Redesigning a nanobody against an HPt domain-containing protein

The starting design is a nanobody that rests all three of its binding loops, the CDRs, against helices of an HPt domain-containing protein.

Target sequence: MALNYNLSKVYALSDNDSEFVNEILTLFVTEVPEDLAQIKEGIKKKDHKHAYAYAHKIKPTLDLLGLNVAFEEILQLEAWTKTEGKKKDIEDTFKSIKNQINDAVKEIKKDFDL

Starting nanobody: QVQLVESGGGLVQPGGSLRLSCAASGFTSILYQETWVRQAPGKGPEWIATIDLLGYIYYDDSTKGRFTISRDNAKNTLYLQMTSLKPEDTALYYCAKLHFFSPPGDLSALAYRGPGTQVTVSS

Computed backbone of the complex, before any changes:
């Protein structure tokens, strides 16, 4: 029973194909941390378009893996990029997203020997 | 083998409507974004709309409100409903599969495309 992720959608989409699930999880643990770094750089440099692109990229993955709170927070980050908001107004939201993703990555790596 | 085949293009008057279809066959992976792209003569490709495997839909601003993407999973077919067509919409329209882990509309992530169907909007 996973604490930081949920694979119900992945199993439903794959008709319980374990190789498909492993491919999704491998891509998640290898790609999404790099995407977080890109969002952080966008926020740091006040490059709202750059932050938007990577937030938009990871958004469906958060839904797919059941990171529902992080999914709602990524919507807030996207809105922030559209209004070209101030750095200090989004930093706590970004940190919350990052922590939830890092916790999920850690647990997934342990559960699937990644 | 894998194939994407578009249909439904043609000549239409300004203000008219068309529905494009894209039939997919031979694909075993669902790790793609289903996408419509157009290319007018002498111009680079222009992203129109995407639907991902979870059903989230994204539109480019230039056609938002006039064009609607949809999919019929039972028929393995992607659609583009176009309304209020303008001469500027004249282009070759093609469907594409982009890699799932890419920003919607990032055409550098294009994995497969069809040959396209011509849409011509003229009086």

All structures and binding effects here are computed, not measured, and may be mistaken. Residues are numbered sequentially along each chain, not by an antibody scheme, and every substitution is in the nanobody.

In CDR1, Ile30 lies against the target's Leu13 and Phe20, and Leu31 against its Phe20, Glu23 and Ile24. In CDR2, Leu53 meets target Leu13, Leu54 covers target Pro60, Asp63 and Leu64, Tyr56 forms a hydrogen bond with target Asp63, and Tyr58 leans on target His56. In CDR3, Phe100 sits on target Pro60 and Leu64, and Phe101 on target Leu27 and Thr61, while Pro103 and Pro104 meet the target's Lys57 and His56, respectively. Each mutant is built from and compared with the baseline, the best design so far.

The first mutant combines I30W, L54H, Y56W and F100L, and the modelled interaction gets weaker. It has no reliable placement on the target, so its contacts are unknown. Losing the Tyr56 hydroxyl, a natural partner for target Asp63, may matter, but three nonpolar side chains change too, and no single substitution can be blamed.

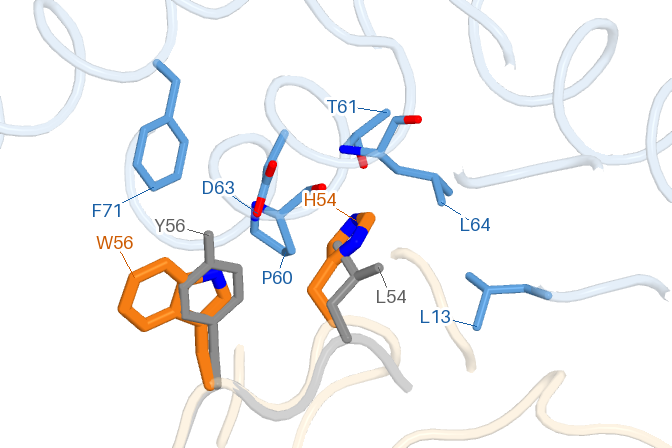
L54H and Y56W overlaid on the baseline pose near target Pro60, Asp63 and Leu64, with old side chains in gray, new ones in orange and target residues in blue. Dashes in these pictures mark polar contacts in a single prediction; a bond that most other predictions lack is treated as absent in the text.

With L53F alone, computed binding goes down. Leucine rests against target Leu13, whereas the phenylalanine mutant cannot be positioned with confidence. A rigid aromatic ring may be hard to fit into this space.

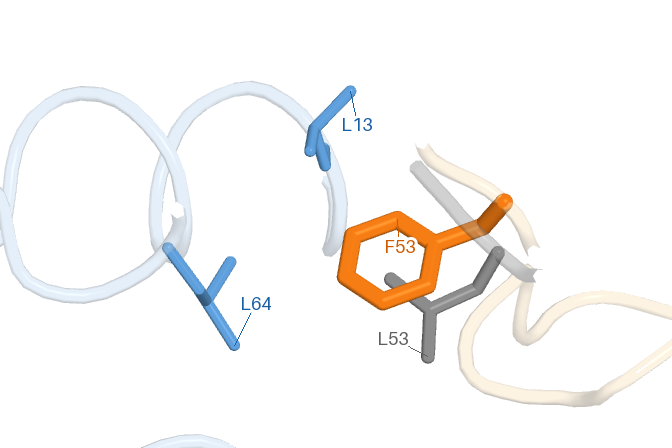
L53F beside target Leu13 and Leu64.

F100W has a negative predicted effect. Phenylalanine covers the nonpolar Pro60 and Leu64 of the target, and with tryptophan the binding geometry becomes uncertain. Both are aromatic, so the larger double ring is a plausible cause.

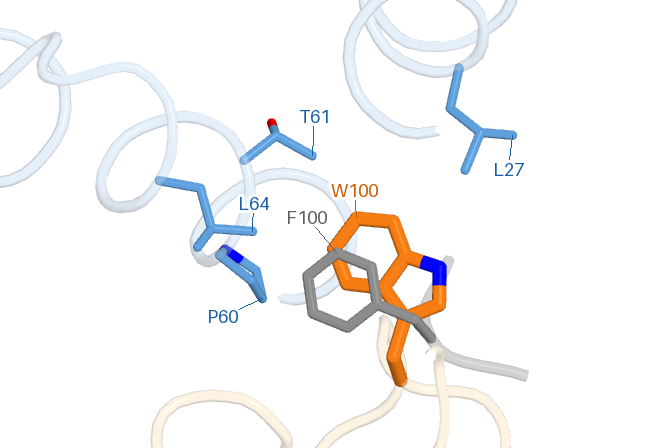
F100W among target Leu27, Pro60, Thr61 and Leu64.

L53M leaves computed binding about the same. Methionine contacts target Leu64 in place of Leu13, while the nanobody's Phe100 loses target Leu64 and its Phe101 gains target Glu31. A flexible nonpolar chain seems to be tolerated where the ring is not, but the starting design remains the baseline.

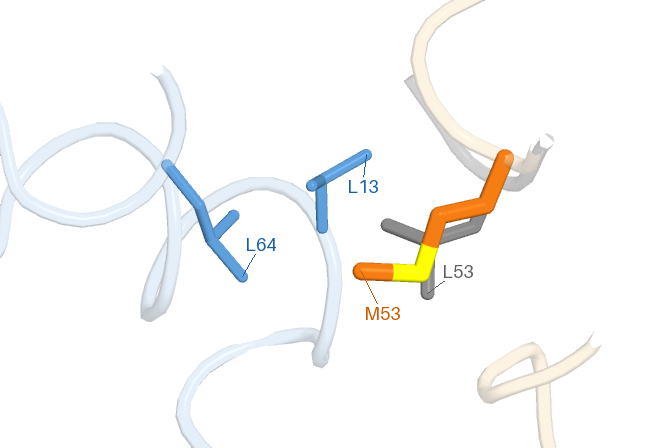
L53M beside target Leu13 and Leu64.

When I30L, L54W, Y58S and P103S are made together, the modelled interaction gets weaker. No dependable pose emerges. Tryptophan might crowd the site of Leu54 over target Pro60, Asp63 and Leu64, and the small serines might give up contact with target His56 and Lys57, but these effects cannot be separated.

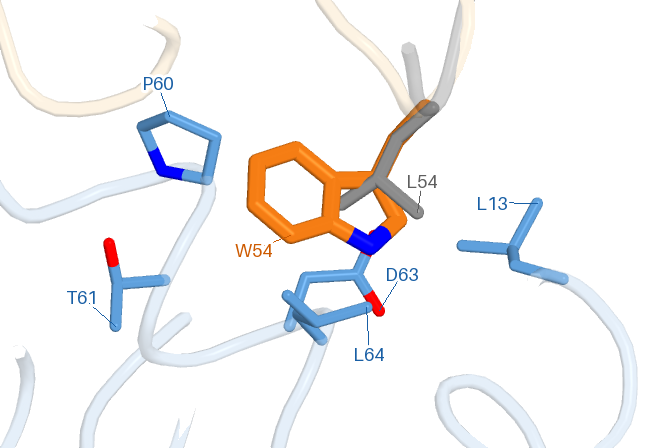
L54W overlaid on the baseline pose near target Pro60, Asp63 and Leu64.

With I30L by itself, computed binding goes up. Isoleucine touches target Leu13 and Phe20, and leucine keeps only Phe20, so the contacts do not explain the gain. Moving the branch one carbon away from the backbone may suit the ring or the loop better. This mutant becomes the baseline, and it suggests that the preceding loss comes from the accompanying substitutions.

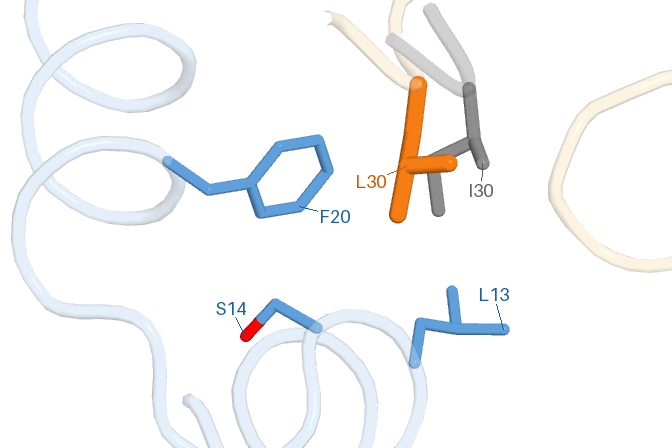
I30L next to target Leu13, Ser14 and Phe20.

At the same position, L30A makes the modelled interaction much weaker. Leucine reaches target Phe20, whereas the alanine mutant has no trustworthy pose. A lone methyl group is probably too short to cover that ring and shield it from water.

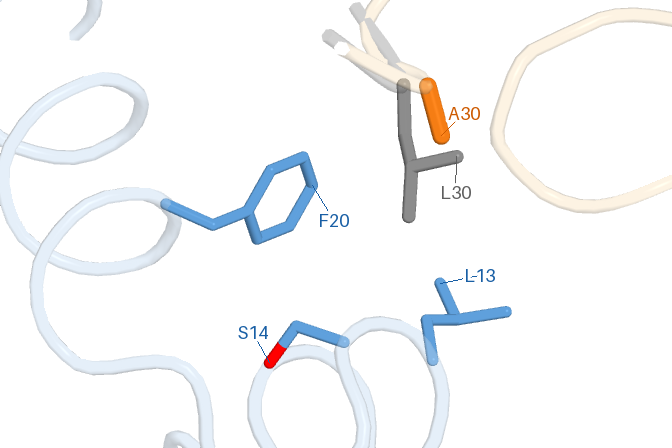
L30A overlaid on the baseline pose near target Leu13, Ser14 and Phe20.

For S102T, in CDR3, the predicted effect is negative. Serine only grazes target Lys57, and the mutant's placement is uncertain, so contacts offer little explanation. Threonine branches next to the backbone and may restrict the shape of the loop.

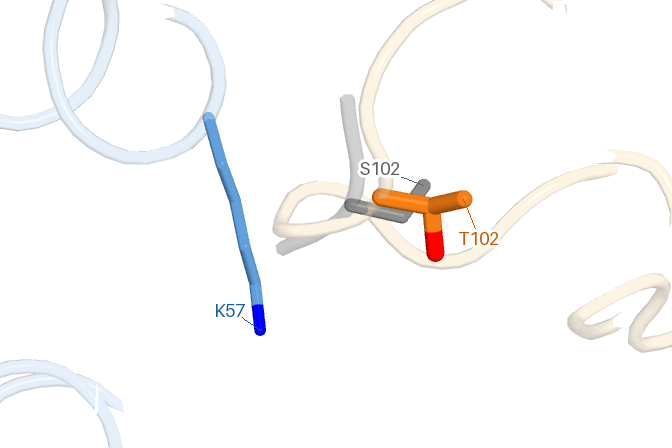
S102T near target Lys57.

The next mutant carries D52N, L53M, S102D and P103F, and computed binding goes up. Where proline meets only target Lys57, Phe103 spreads over target Ala53, Tyr54 and Lys57. Residue 53 shifts from target Leu13 to Phe20, while residues 52 and 102 still just brush target Pro60 and Lys57, respectively. Elsewhere, Tyr56 gains target Pro60 and Pro104 loses target His56. The broader aromatic contact and a negative charge near the lysine could both help, though neither is tested alone. All four substitutions enter the baseline.

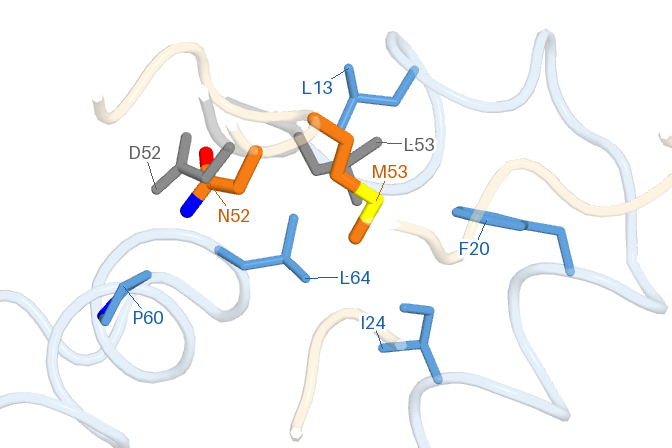
L53M and D52N with target Leu13, Phe20, Ile24, Pro60 and Leu64.

With H99M, the modelled interaction gets stronger. Histidine at this CDR3 position has no consistent partner, while methionine lightly touches target Leu27. So slight a contact is a thin explanation, but a nonpolar side chain may be more at home beside that leucine. Met99 is carried forward.

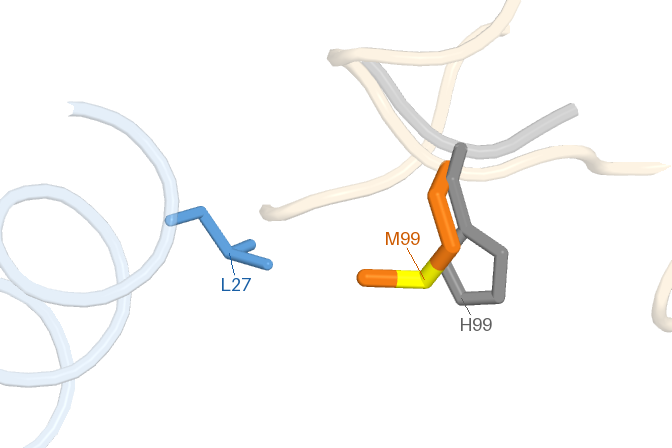
H99M near target Leu27.

Combining E34L, M99H, G105D and L110I has a negative predicted effect. Positions 34, 105 and 110 make no lasting target contact before or after, and the restored histidine skims target Glu23 as well as Leu27. Met53 loses target Phe20, although Leu30 gains target Ser14 and Tyr56 gains target Phe71. Undoing the favorable H99M is a reasonable suspect, but the other substitutions may contribute.

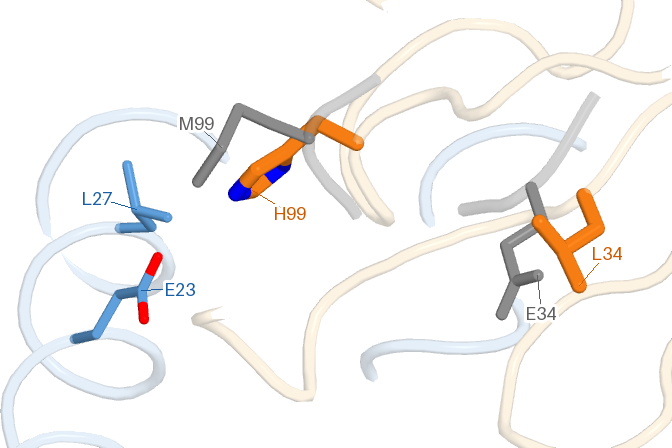
M99H and E34L with target Glu23 and Leu27.

With L30I, N52V, Y56M and F101D, computed binding goes down sharply. In the current baseline, Phe101 nestles among target Leu27, Phe28, Glu31, Val32 and Thr61, and its backbone forms a hydrogen bond with target Lys57. Aspartate would put a negative charge into this largely nonpolar pocket, next to a glutamate, and Met56 would lack the hydroxyl for bonding to target Asp63. Both explanations are inferences, since the substitutions come together and the mutant cannot be reliably placed.

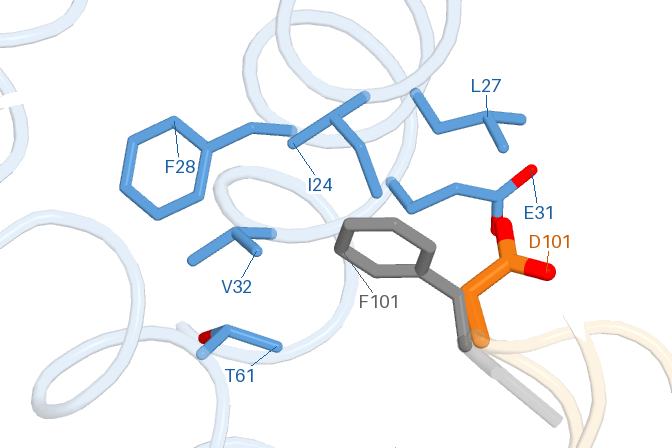
F101D overlaid on the baseline pose among target Leu27, Phe28, Glu31, Val32 and Thr61.

On its own, G105D has a positive predicted effect. Neither glycine nor aspartate at this CDR3 position holds a target contact, and Phe101 loses its backbone hydrogen bond to target Lys57, so the contacts do not account for the result. Replacing a flexible glycine may steady the loop. Asp105 joins the baseline.

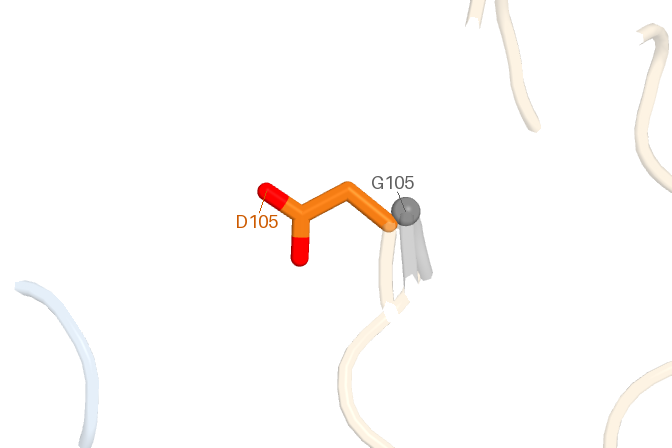
G105D, with no target residue close enough to show.

G55D, L98I, S108G and L110I together make the modelled interaction stronger. Position 55 is in CDR2 and the others are in CDR3, and none engages the target consistently before or after. An indirect effect on loop shape or charge is possible, but the contacts give no answer. The four are kept as a group.

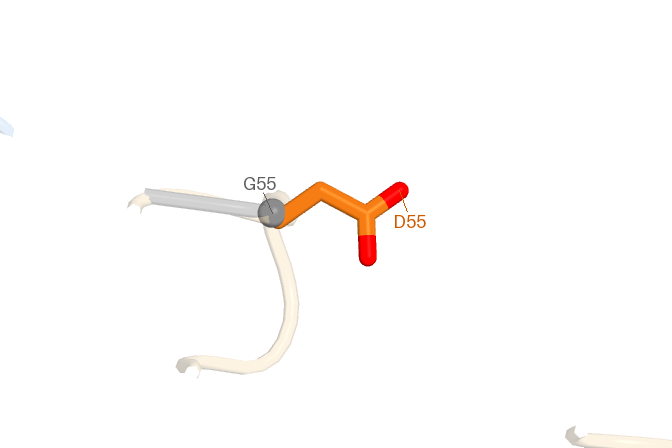
G55D, with no target residue near enough to be drawn.

With Y56L, computed binding goes down a long way. Tyrosine lies against target Pro60 and Asp63 and forms a hydrogen bond with the aspartate. Leucine keeps only Pro60, and a new contact between Leu30 and target Leu13 does not compensate. This single substitution suggests that the reach of the ring and its hydroxyl donor matter, and that nonpolar bulk alone is insufficient.

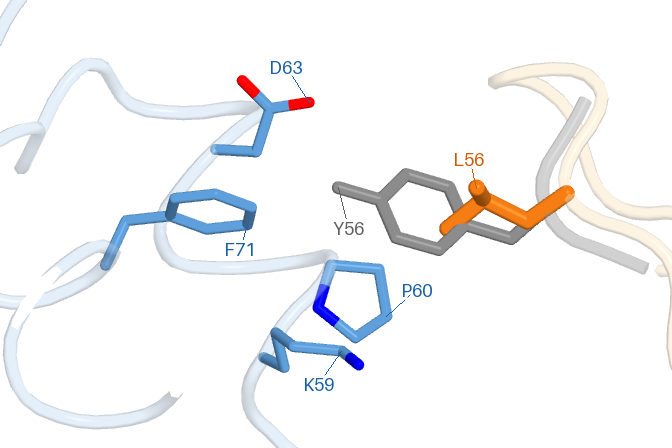
Y56L among target Lys59, Pro60, Asp63 and Phe71.

The predicted effect of M99I is roughly neutral. Isoleucine grazes target Leu27 just as methionine does, and Leu30 loses its contact with target Ser14. Position 99 appears to accept nonpolar side chains of different shapes. The baseline keeps methionine.

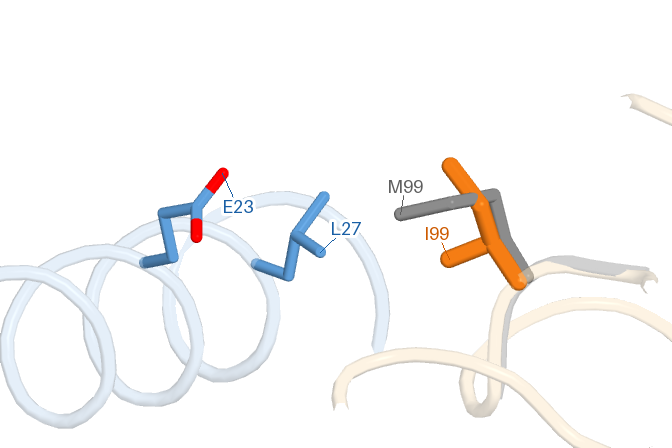
M99I near target Glu23 and Leu27.

L31R makes the modelled interaction weaker. In the baseline, leucine lies across target Phe20, Glu23, Ile24 and Leu27, along one face of a helix. Arginine forms a salt bridge with that glutamate but gives up the nonpolar partners. The charge pair, which must compete with water, apparently does not repay the lost packing.

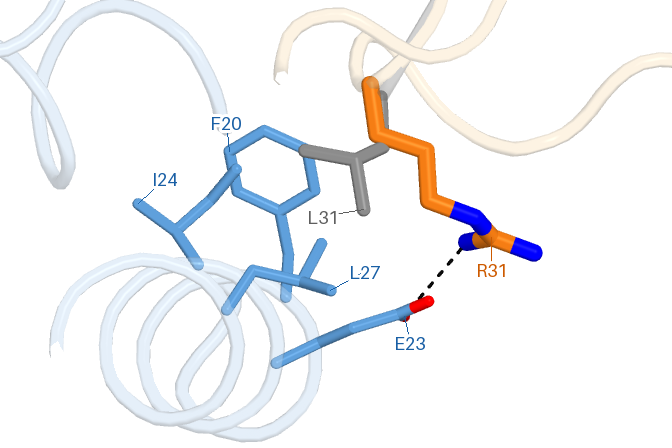
L31R against target Phe20, Glu23, Ile24 and Leu27.

For the mutant with S29I, L30K, L31E and F101V, the predicted effect is strongly negative. Ser29 only brushes target Glu23, but Leu30 and Leu31 both cover target Phe20, and Phe101 fills its pocket, now reaching target Ile24 too. No credible pose is found for the mutant. Charges on the nonpolar patch and an undersized valine in the pocket are likely costs, though their shares are unknown.

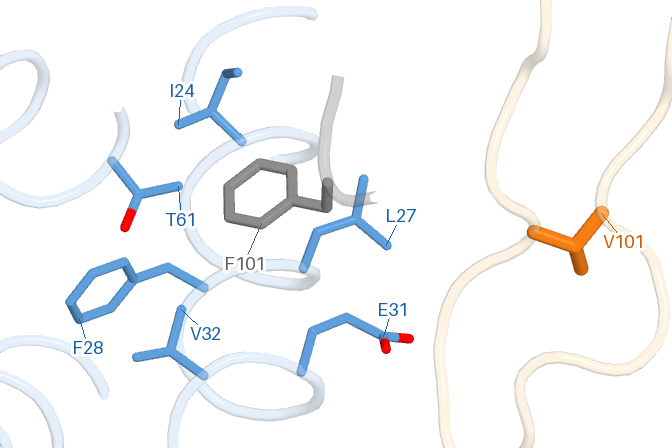
F101V overlaid on the baseline pose among target Ile24, Leu27, Phe28, Val32 and Thr61.

With E34L, I57K, M99H and G108S, computed binding goes down steeply. Positions 34 and 108 remain without a stable target partner, the nanobody's new Lys57 makes a glancing contact with target His56, and His99 skims target Glu23 in addition to Leu27. The unchanged Phe101 loses target Ile24 and Val32, which suggests that substitutions at the margins can loosen a central contact. Which of them is responsible is unresolved, and none is kept.

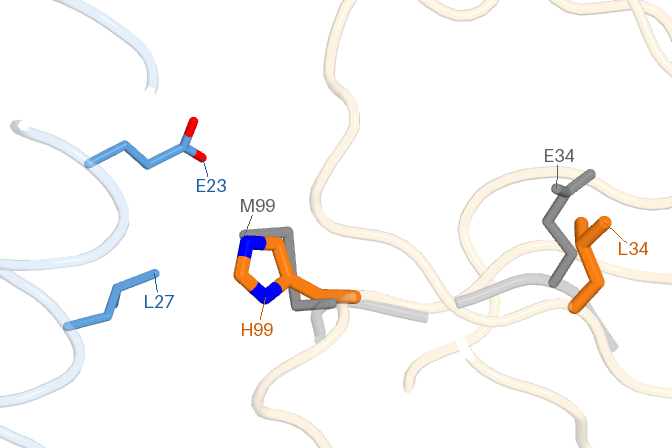
M99H and E34L shown with target Glu23 and Leu27.

The best design overall is therefore the baseline carrying I30L, D52N, L53M, G55D, L98I, H99M, S102D, P103F, G105D, S108G and L110I. Its modelled interaction is much stronger than that of the starting design, and its interface is predicted with confidence.

Final nanobody: QVQLVESGGGLVQPGGSLRLSCAASGFTSLLYQETWVRQAPGKGPEWIATINMLDYIYYDDSTKGRFTISRDNAKNTLYLQMTSLKPEDTALYYCAKIMFFDFPDDLGAIAYRGPGTQVTVSS

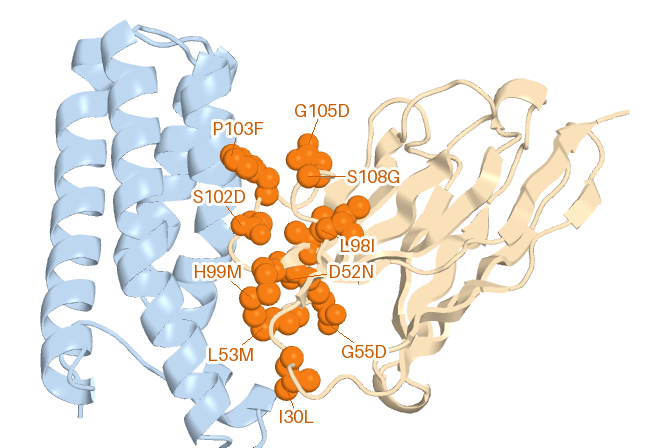
The whole final complex, with the target in pale blue, the nanobody in pale orange and side chains that differ from the start as orange spheres.

The predictions favor a binder that covers this target's helices with well-fitted nonpolar side chains. In CDR1, that means leucine at position 30 against target Ser14 and Phe20, and leucine at 31 along target Phe20, Glu23, Ile24 and Leu27. In CDR2, tyrosine is favored at 56, where it can both rest on target Pro60 and donate a hydrogen bond to target Asp63. Position 53 accepts leucine or methionine near target Leu13. Leu54 over target Pro60, Asp63 and Leu64 and Tyr58 on target His56 are retained, though neither is tested alone.

In CDR3, the favored design uses phenylalanines: Phe100 on target Pro60, Thr61 and Leu64, Phe101 in the pocket of target Ile24, Leu27, Phe28, Glu31, Val32 and Thr61, and Phe103 on target Ala53, Tyr54 and Lys57. The evidence for the latter two comes only from combined substitutions. Methionine or isoleucine suits position 99, and aspartate is preferred to glycine at 105 even without a direct contact.

The predictions disfavor alanine at 30, a ring at 53, a larger ring at 100 and threonine at 102, as well as giving up the tyrosine at 56 or trading the packing at 31 for a salt bridge. Less directly, they also argue against a charge at 30 and against a small or charged side chain at 101.